Engineer: The target is a DUF4258 domain-containing protein from Bacillaceae, possibly just one domain of it: MFDKKQLKDFMKERFSLTVDTRMIGEETVLLYHEELDESLISKDMLQQLPNPVLFQTYIYNKQSEWIIGVALESETNNPLFLICLKDGERVYSRNLK

The starting antibody Fv is: VH: QVQLQESGPGLVKPSETLSLTCTVSGFSVSKGVWHWVRQAPGKGLEWLGVIAGSGNTHYNTPFTSRLTISVDTSKNQFSLKLSSVTAADTAVYYCARRYQLALSHWGQGTLVTVSS VL: EIVLTQSPDFQSVTPKEKVTITCRASQSVWALLHWYQQKPDQSPKLLIKHASTLESGIPSRFSGSGSGTDFTLTINSLEAEDAATYYCQQTLTGLVTFGQGTKLEIK

Predicted starting complex, target first:
């Protein structure tokens, strides 16, 4: 399970950014493979994800717009894949399996 | 330009199966996400379900036992079957395309009346 | 289940007035809220996606705002052709729900 506390630790570790978890917006959305942009998620990685994919999305807007998407396994909520966008550009991705 | 067109019988008898087809032009049905929505006379919009071009479906809870949505890639169509209909199923039925999470393209709608 | 409640259910309006329609979600949908216009005997038409993004070809007198649970559709200078029913819609968690609709009539 991936939550706001883990996101805070990740942002500090990876980007040296201290975030206030009270300012993190979050939402969950179900996305079909037909909706996912190949430039954001490679076809090889996409084939390892369920269809549709449950995404937990985190948005943090202070100096920059950060969007962190975590693909989850629908029954366990175990994290499968993480992607980070800064001001609309992919700056990080990782297979979490 | 993506266009959607519903087709099927306008009159269905109670207890029978309502069957509709949406023909897609200007875009491959296999690459999209497709919805069925209905509207009873004088009422609001009611979501029925969704099918991705790969065949993955999700149905609105009240319809899970009666509703089947399917794709026919050779005809570039997706279809709806609703079994055991009653007068409460009388509605205009719309097909729609989901793009960027919104229903961006709609068919013109087809009225289906359930009556003896 | 996420319930969307629109207000008002019905409004009689005069051309050139500013009209405001609200949509309240029973839980946060962030910005995953969309607005549709349906004229009599026509299909719904997407006006605004993601709370505030105007769909291509939609007149600039339409605007949307809000996030979380409270959302607003505004028509800044109503035209007679705007007489229609307006629906909000959410897509959180893959399930779709619509608001009950707001009908605008011309006085």

Where does it sit?

Analyst: All structures and outcomes here come from prediction, not experiment. Numbering is sequential along each chain; H: and L: mark the heavy and light chains, and unprefixed residues are the target's. The light chain and H:L101 lie along the strand from E26 to L31. Other heavy-chain residues meet the loop residues Y32 and N51 and the helical glutamates E34 and E35.

Engineer: What does H:G53S+H:N56T do in CDR-H2?

Analyst: H:G53 grazes E34, and H:N56 grazes Y32, N51 and P52. The mutant underperforms the starting design in silico. It has no reliable pose, and the two mutations' effects cannot be separated here.

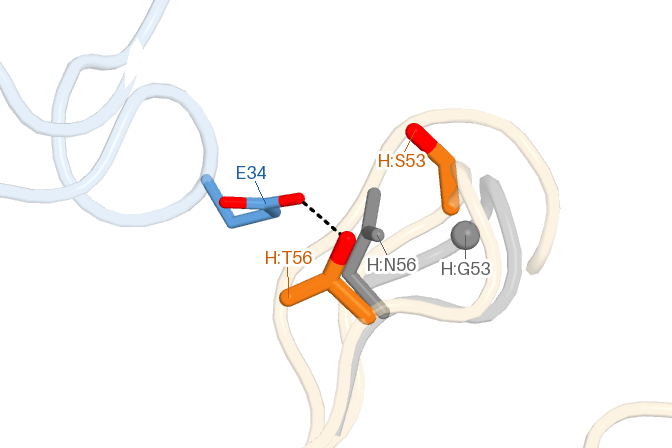
H:G53S+H:N56T near E34, with old side chains gray, new ones orange and target residues blue. In every panel, a dashed line is a polar contact in that particular model; the description keeps to bonds found in a majority of the models.

Engineer: And L:T93W in CDR-L3?

Analyst: The threonine rests against T28, and their backbones share a hydrogen bond. Computed binding goes down. The pose is uncertain, but tryptophan may be too bulky beside the strand.

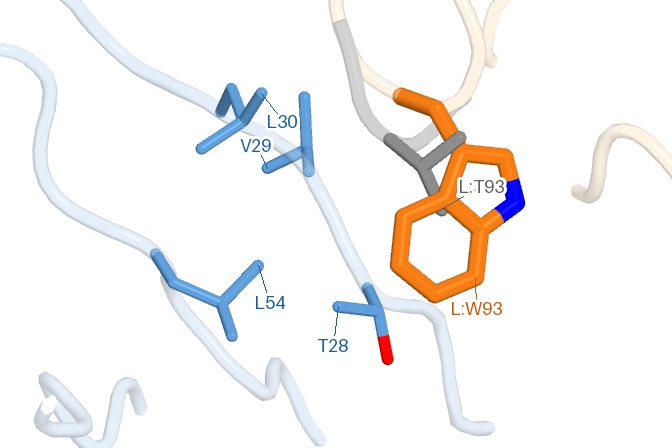
L:T93W with T28, V29, L30 and L54.

Engineer: How about H:A52G in CDR-H2?

Analyst: The alanine's methyl group lies against Y32. Computed binding is about level, so the start remains the current lead. Glycine only brushes Y32 and E34, but H:N56 gains a hydrogen bond to N51 and H:H58 meets L30, perhaps compensating.

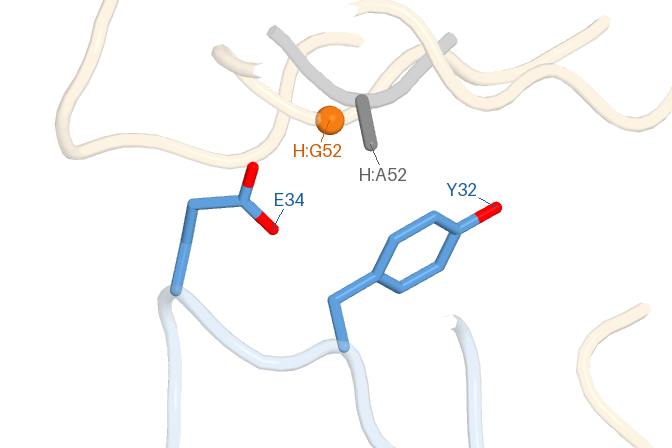
H:A52G beside Y32 and E34.

Engineer: What about H:A52L+L:L32G?

Analyst: H:A52 touches Y32, while L:L32 in CDR-L1 covers E27 and V29. This mutant is expected to be a much weaker binder. No dependable pose emerges; crowding at Y32, lost strand coverage or both could be responsible.

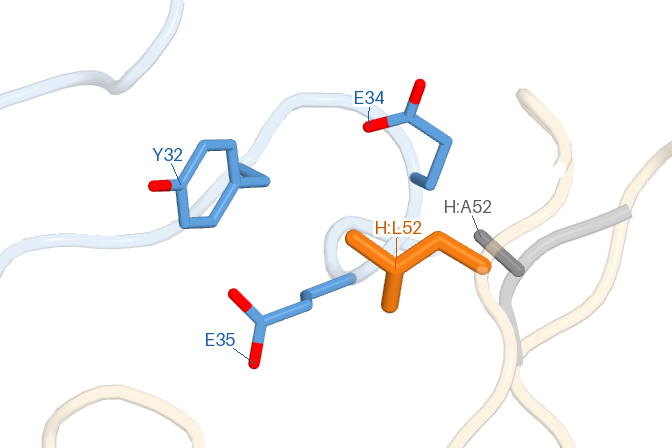
H:A52L with Y32, E34 and E35.

Engineer: How does H:S54K+L:T93I fare?

Analyst: H:S54 in CDR-H2 hydrogen-bonds to E34 and N51, and L:T93 holds T28. The pair roughly ties the current lead in silico and is not kept. Lysine lies against E34 and retains the backbone bond but loses the other hydrogen bonds, while isoleucine touches T28 without bonding. Packing may make up the difference.

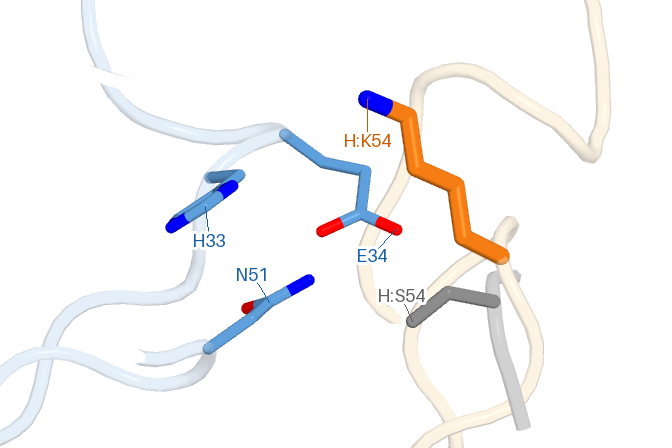
H:S54K near H33, E34 and N51.

Engineer: And H:V33A in CDR-H1?

Analyst: The valine nestles against Y32 and E35. With alanine, computed binding falls. The placement is unreliable, though a lone methyl probably fills that space less well.

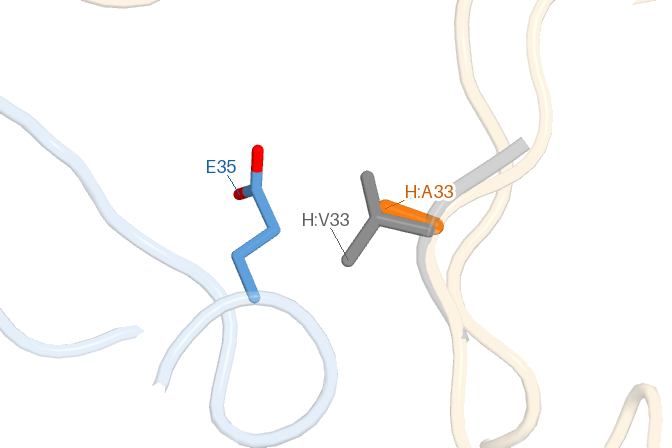
H:V33A beside E35.

Engineer: What happens with H:K31T+H:R98Y?

Analyst: H:K31 in CDR-H1 skims E34. H:R98 in CDR-H3 forms a salt bridge with E35 and a hydrogen bond to the L30 backbone. The mutant underperforms badly in silico. It lacks a trustworthy pose; losing arginine's polar links is a plausible cause, but neither mutation is isolated.

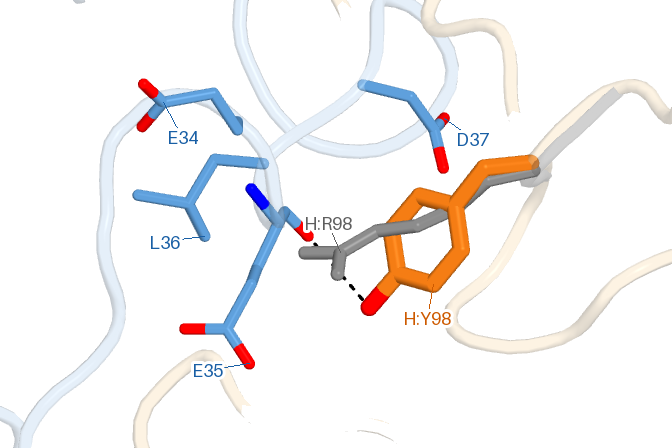
H:R98Y with E34, E35, L36 and D37.

Engineer: What about L:A31S+L:L32Q in CDR-L1?

Analyst: The alanine hardly reaches E27, and the leucine lies over E27 and V29. Computed binding goes up, and this mutant becomes the current lead. Both new residues hydrogen-bond to E27, and glutamine still covers V29. Polar donors likely suit the carboxylate better than hydrocarbon does, though the credit belongs to the pair. Elsewhere, H:R98 gains contact with Y32 and L:W30 leaves G25.

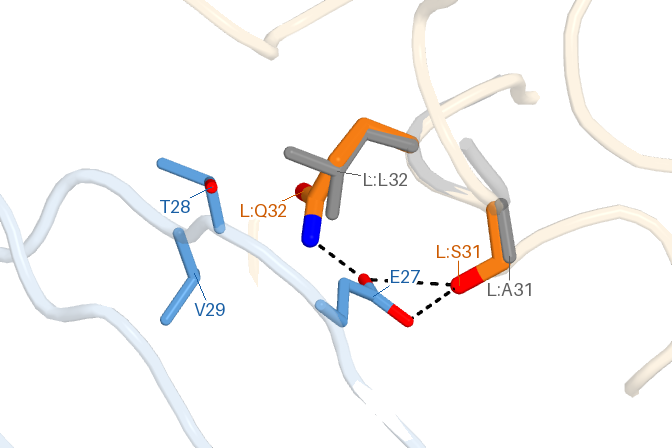
L:A31S+L:L32Q along E27, T28 and V29.

Engineer: And next door, L:W30T?

Analyst: The tryptophan spans E26, E27 and T28. Computed binding hardly moves, so tryptophan stays. Threonine sits against E27 and T28, hydrogen-bonding to the former and to the latter's backbone, and L:S31 adds a backbone bond to E27. These bonds may offset the lost ring surface.

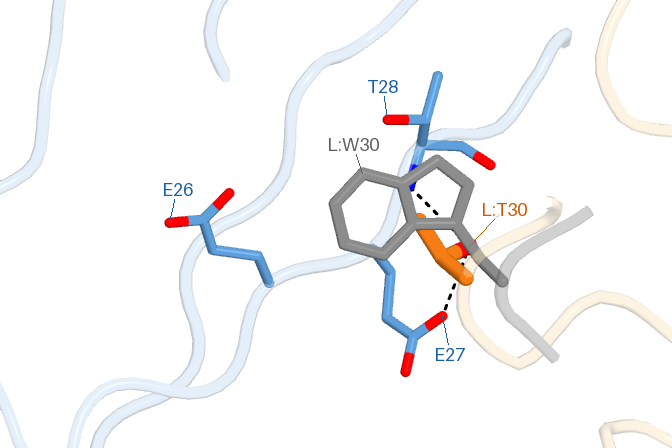
L:W30T with E26, E27 and T28.

Engineer: What does H:N56T do alone?

Analyst: In the current lead, the asparagine hydrogen-bonds to the N51 backbone. The mutant is expected to be a stronger binder and is carried forward. Threonine only grazes N51, so the contacts do not explain the gain. The result casts suspicion on H:G53S in the earlier pair, although the background differs.

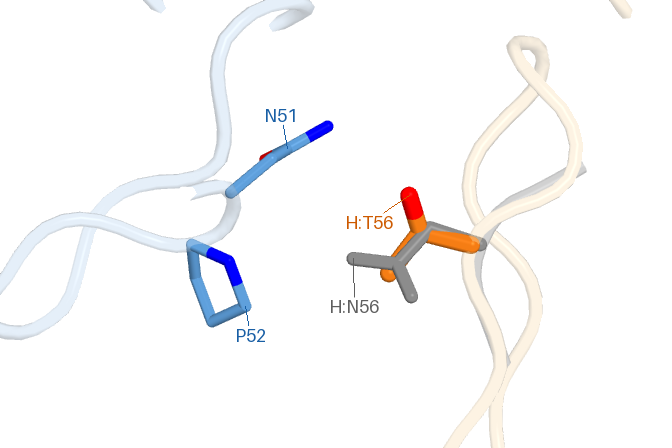
H:N56T near N51 and P52.

Engineer: How about H:G32S+L:W30N?

Analyst: H:G32 in CDR-H1 brushes E34, while L:W30 covers E26 through T28 and now hydrogen-bonds to T28. Computed binding drops sharply. Serine still only brushes E34, and asparagine scarcely reaches the strand. Unlike threonine, it seems to replace the ring's contacts with nothing, though either mutation could contribute.

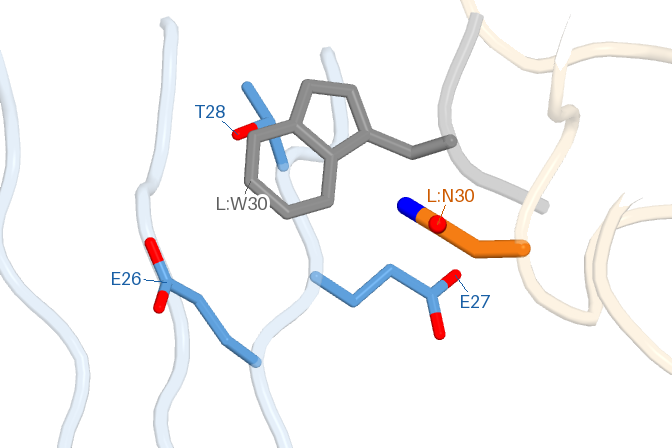
L:W30N beside E26, E27 and T28.

Engineer: And H:V33I+H:R98S?

Analyst: Both original residues press against Y32 and E35, with arginine also bonding to E35 and the L30 backbone. The mutant performs about the same in silico, leaving the current lead in place. Serine hardly meets E35, but isoleucine adds contact with E34, H:Y99 reaches E35, and H:Q100 touches L31 and makes a backbone bond to E35. Some CDR-H2 contacts disappear. The rearranged interface may compensate for the missing arginine.

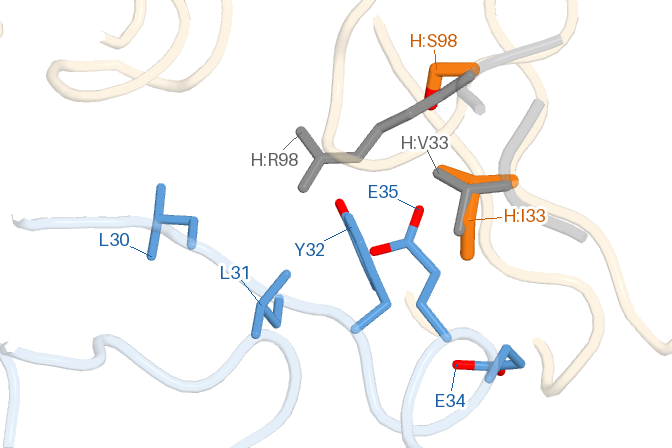
H:V33I+H:R98S among L30, L31, Y32, E34 and E35.

Engineer: What about H:R98P?

Analyst: The arginine links L30, Y32 and E35. A far weaker binder is expected. Proline only skims E35, and L:Q32 loses V29. New contacts from H:H58 to Y32 and H:L101 to L31 apparently cannot replace the salt bridge, and proline may also distort the loop.

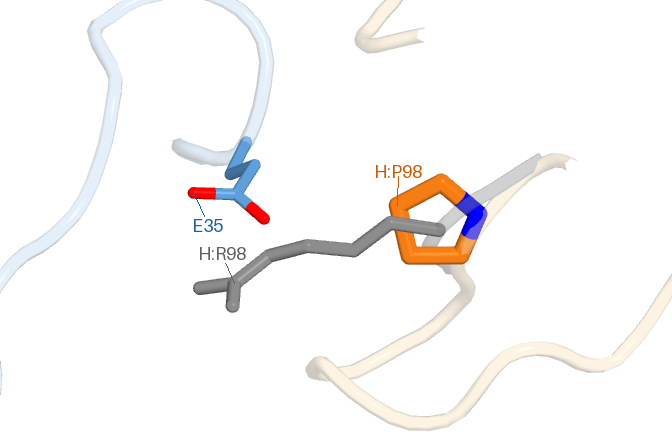
H:R98P near E35.

Engineer: How does H:V50Y+H:S54N do in CDR-H2?

Analyst: The valine leans on Y32, and the serine hydrogen-bonds to E34 and N51. In silico, the pair underperforms by a wide margin. With no credible pose, crowding by tyrosine and disrupted hydrogen bonds are only possibilities.

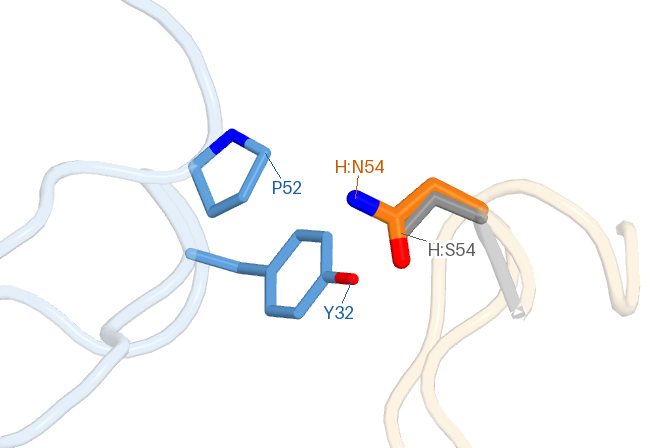
H:S54N with Y32 and P52.

Engineer: And H:L101Q in CDR-H3?

Analyst: The leucine rests on V29. This mutant outperforms the current lead in silico and replaces it. Glutamine rests on V29 too, so the contacts offer no explanation. Perhaps its methylenes preserve the packing while its amide better tolerates solvent.

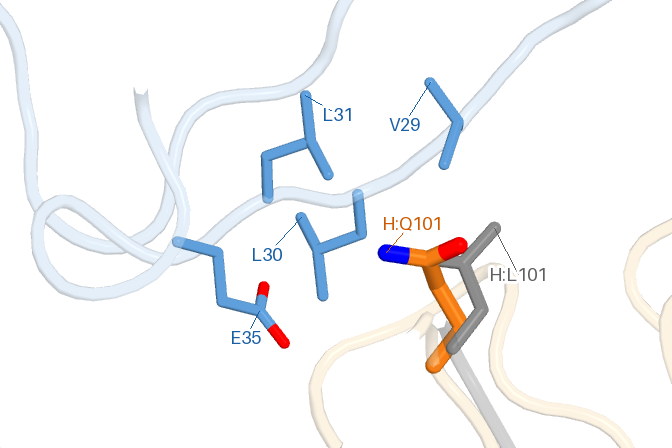
H:L101Q with V29, L30, L31 and E35.

Engineer: What does H:R98A do?

Analyst: Arginine still ties together the L30 backbone, Y32 and E35. Computed binding goes down steeply. Alanine makes only glancing contact with E35, and hydrogen bonds from H:S54, L:W30 and L:S31 vanish, although H:Q100 gains a backbone bond to E35. This suggests the arginine helps position the wider interface.

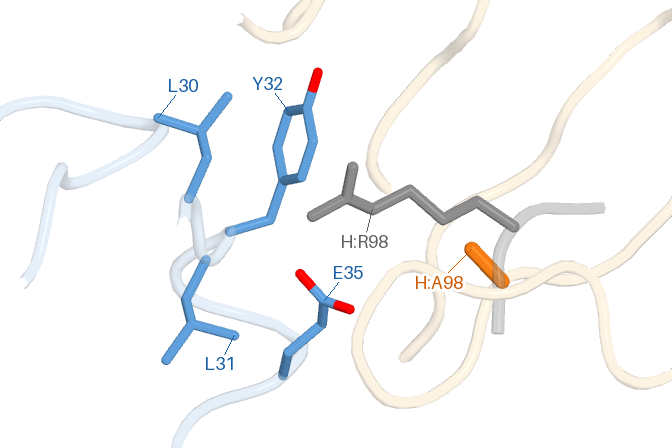
H:R98A among L30, L31, Y32 and E35.

Engineer: How about H:K31D+L:T91I?

Analyst: The lysine lightly touches E34, as L:T91 in CDR-L3 does L30. The mutant is expected to be a much weaker binder. Aspartate stays at the fringe of E34, and isoleucine has no consistent target contact. Repulsion between carboxylates is plausible, but these faint contacts cannot assign blame.

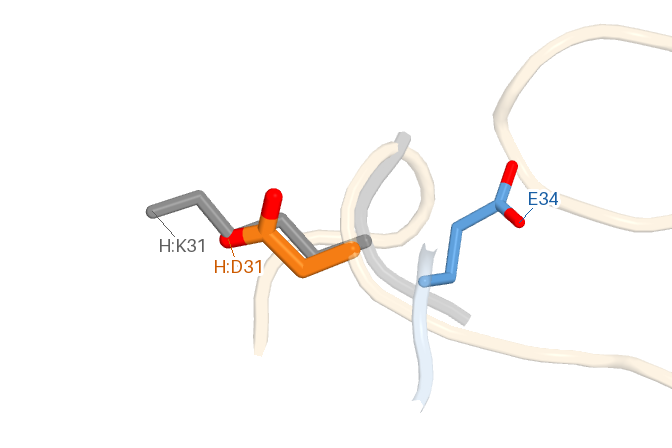
H:K31D beside E34.

Engineer: And H:G32S alone?

Analyst: The glycine just brushes E34. Computed binding is essentially unchanged, and glycine stays. Serine makes the same faint contact, which points to L:W30N as the likely cause of the earlier pair's drop.

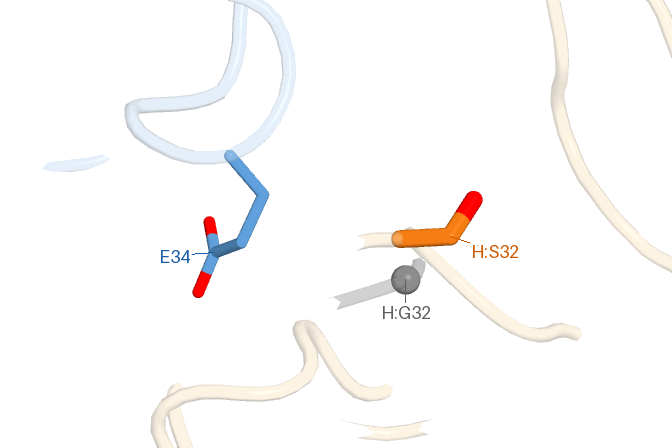
H:G32S near E34.

Engineer: Which design comes out best overall?

Analyst: The one carrying H:N56T+H:L101Q+L:A31S+L:L32Q, expected to be a far stronger binder than the start: VH: QVQLQESGPGLVKPSETLSLTCTVSGFSVSKGVWHWVRQAPGKGLEWLGVIAGSGTTHYNTPFTSRLTISVDTSKNQFSLKLSSVTAADTAVYYCARRYQQALSHWGQGTLVTVSS VL: EIVLTQSPDFQSVTPKEKVTITCRASQSVWSQLHWYQQKPDQSPKLLIKHASTLESGIPSRFSGSGSGTDFTLTINSLEAEDAATYYCQQTLTGLVTFGQGTKLEIK

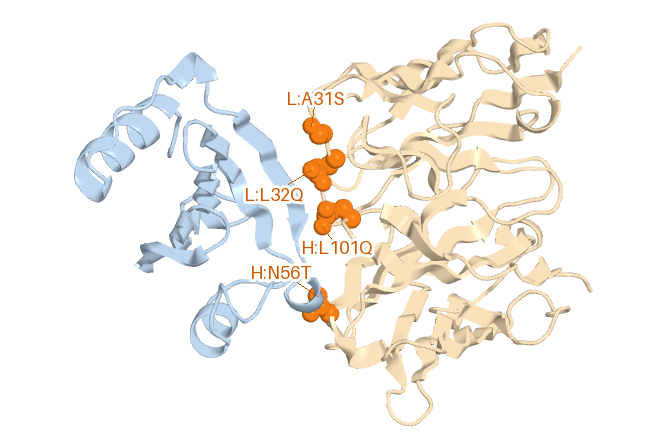
The whole final complex, with the target pale blue, the binder pale orange and side chains that differ from the start as orange spheres.

Engineer: So what does this target want from a binder?

Analyst: In the confidently modelled final interface, H:R98 pairs with E35 and bonds to the L30 backbone, while H:V33, H:V50 and H:A52 surround Y32. The predictions favor that arginine, with compact nonpolar side chains around the ring. H:G53 and H:S54 hydrogen-bond to E34, and H:S54 and, in this model, H:T56 bond to N51, so small residues seem to suit that loop.

Along the strand, the predictions favor hydrogen-bond donors at L:31 and L:32 facing E27, and glutamine at H:101 over V29. L:30 appears to need a side chain that stays on the strand, through tryptophan's broad surface or threonine's hydrogen bonds.

They disfavor alanine at H:33, tryptophan at L:93 and replacing H:R98, whose loss is tolerated only as serine alongside H:V33I. Bulk at H:50 or H:52, an acid at H:31, asparagine at L:30 and glycine at L:32 also look risky, though that evidence comes only from paired mutations.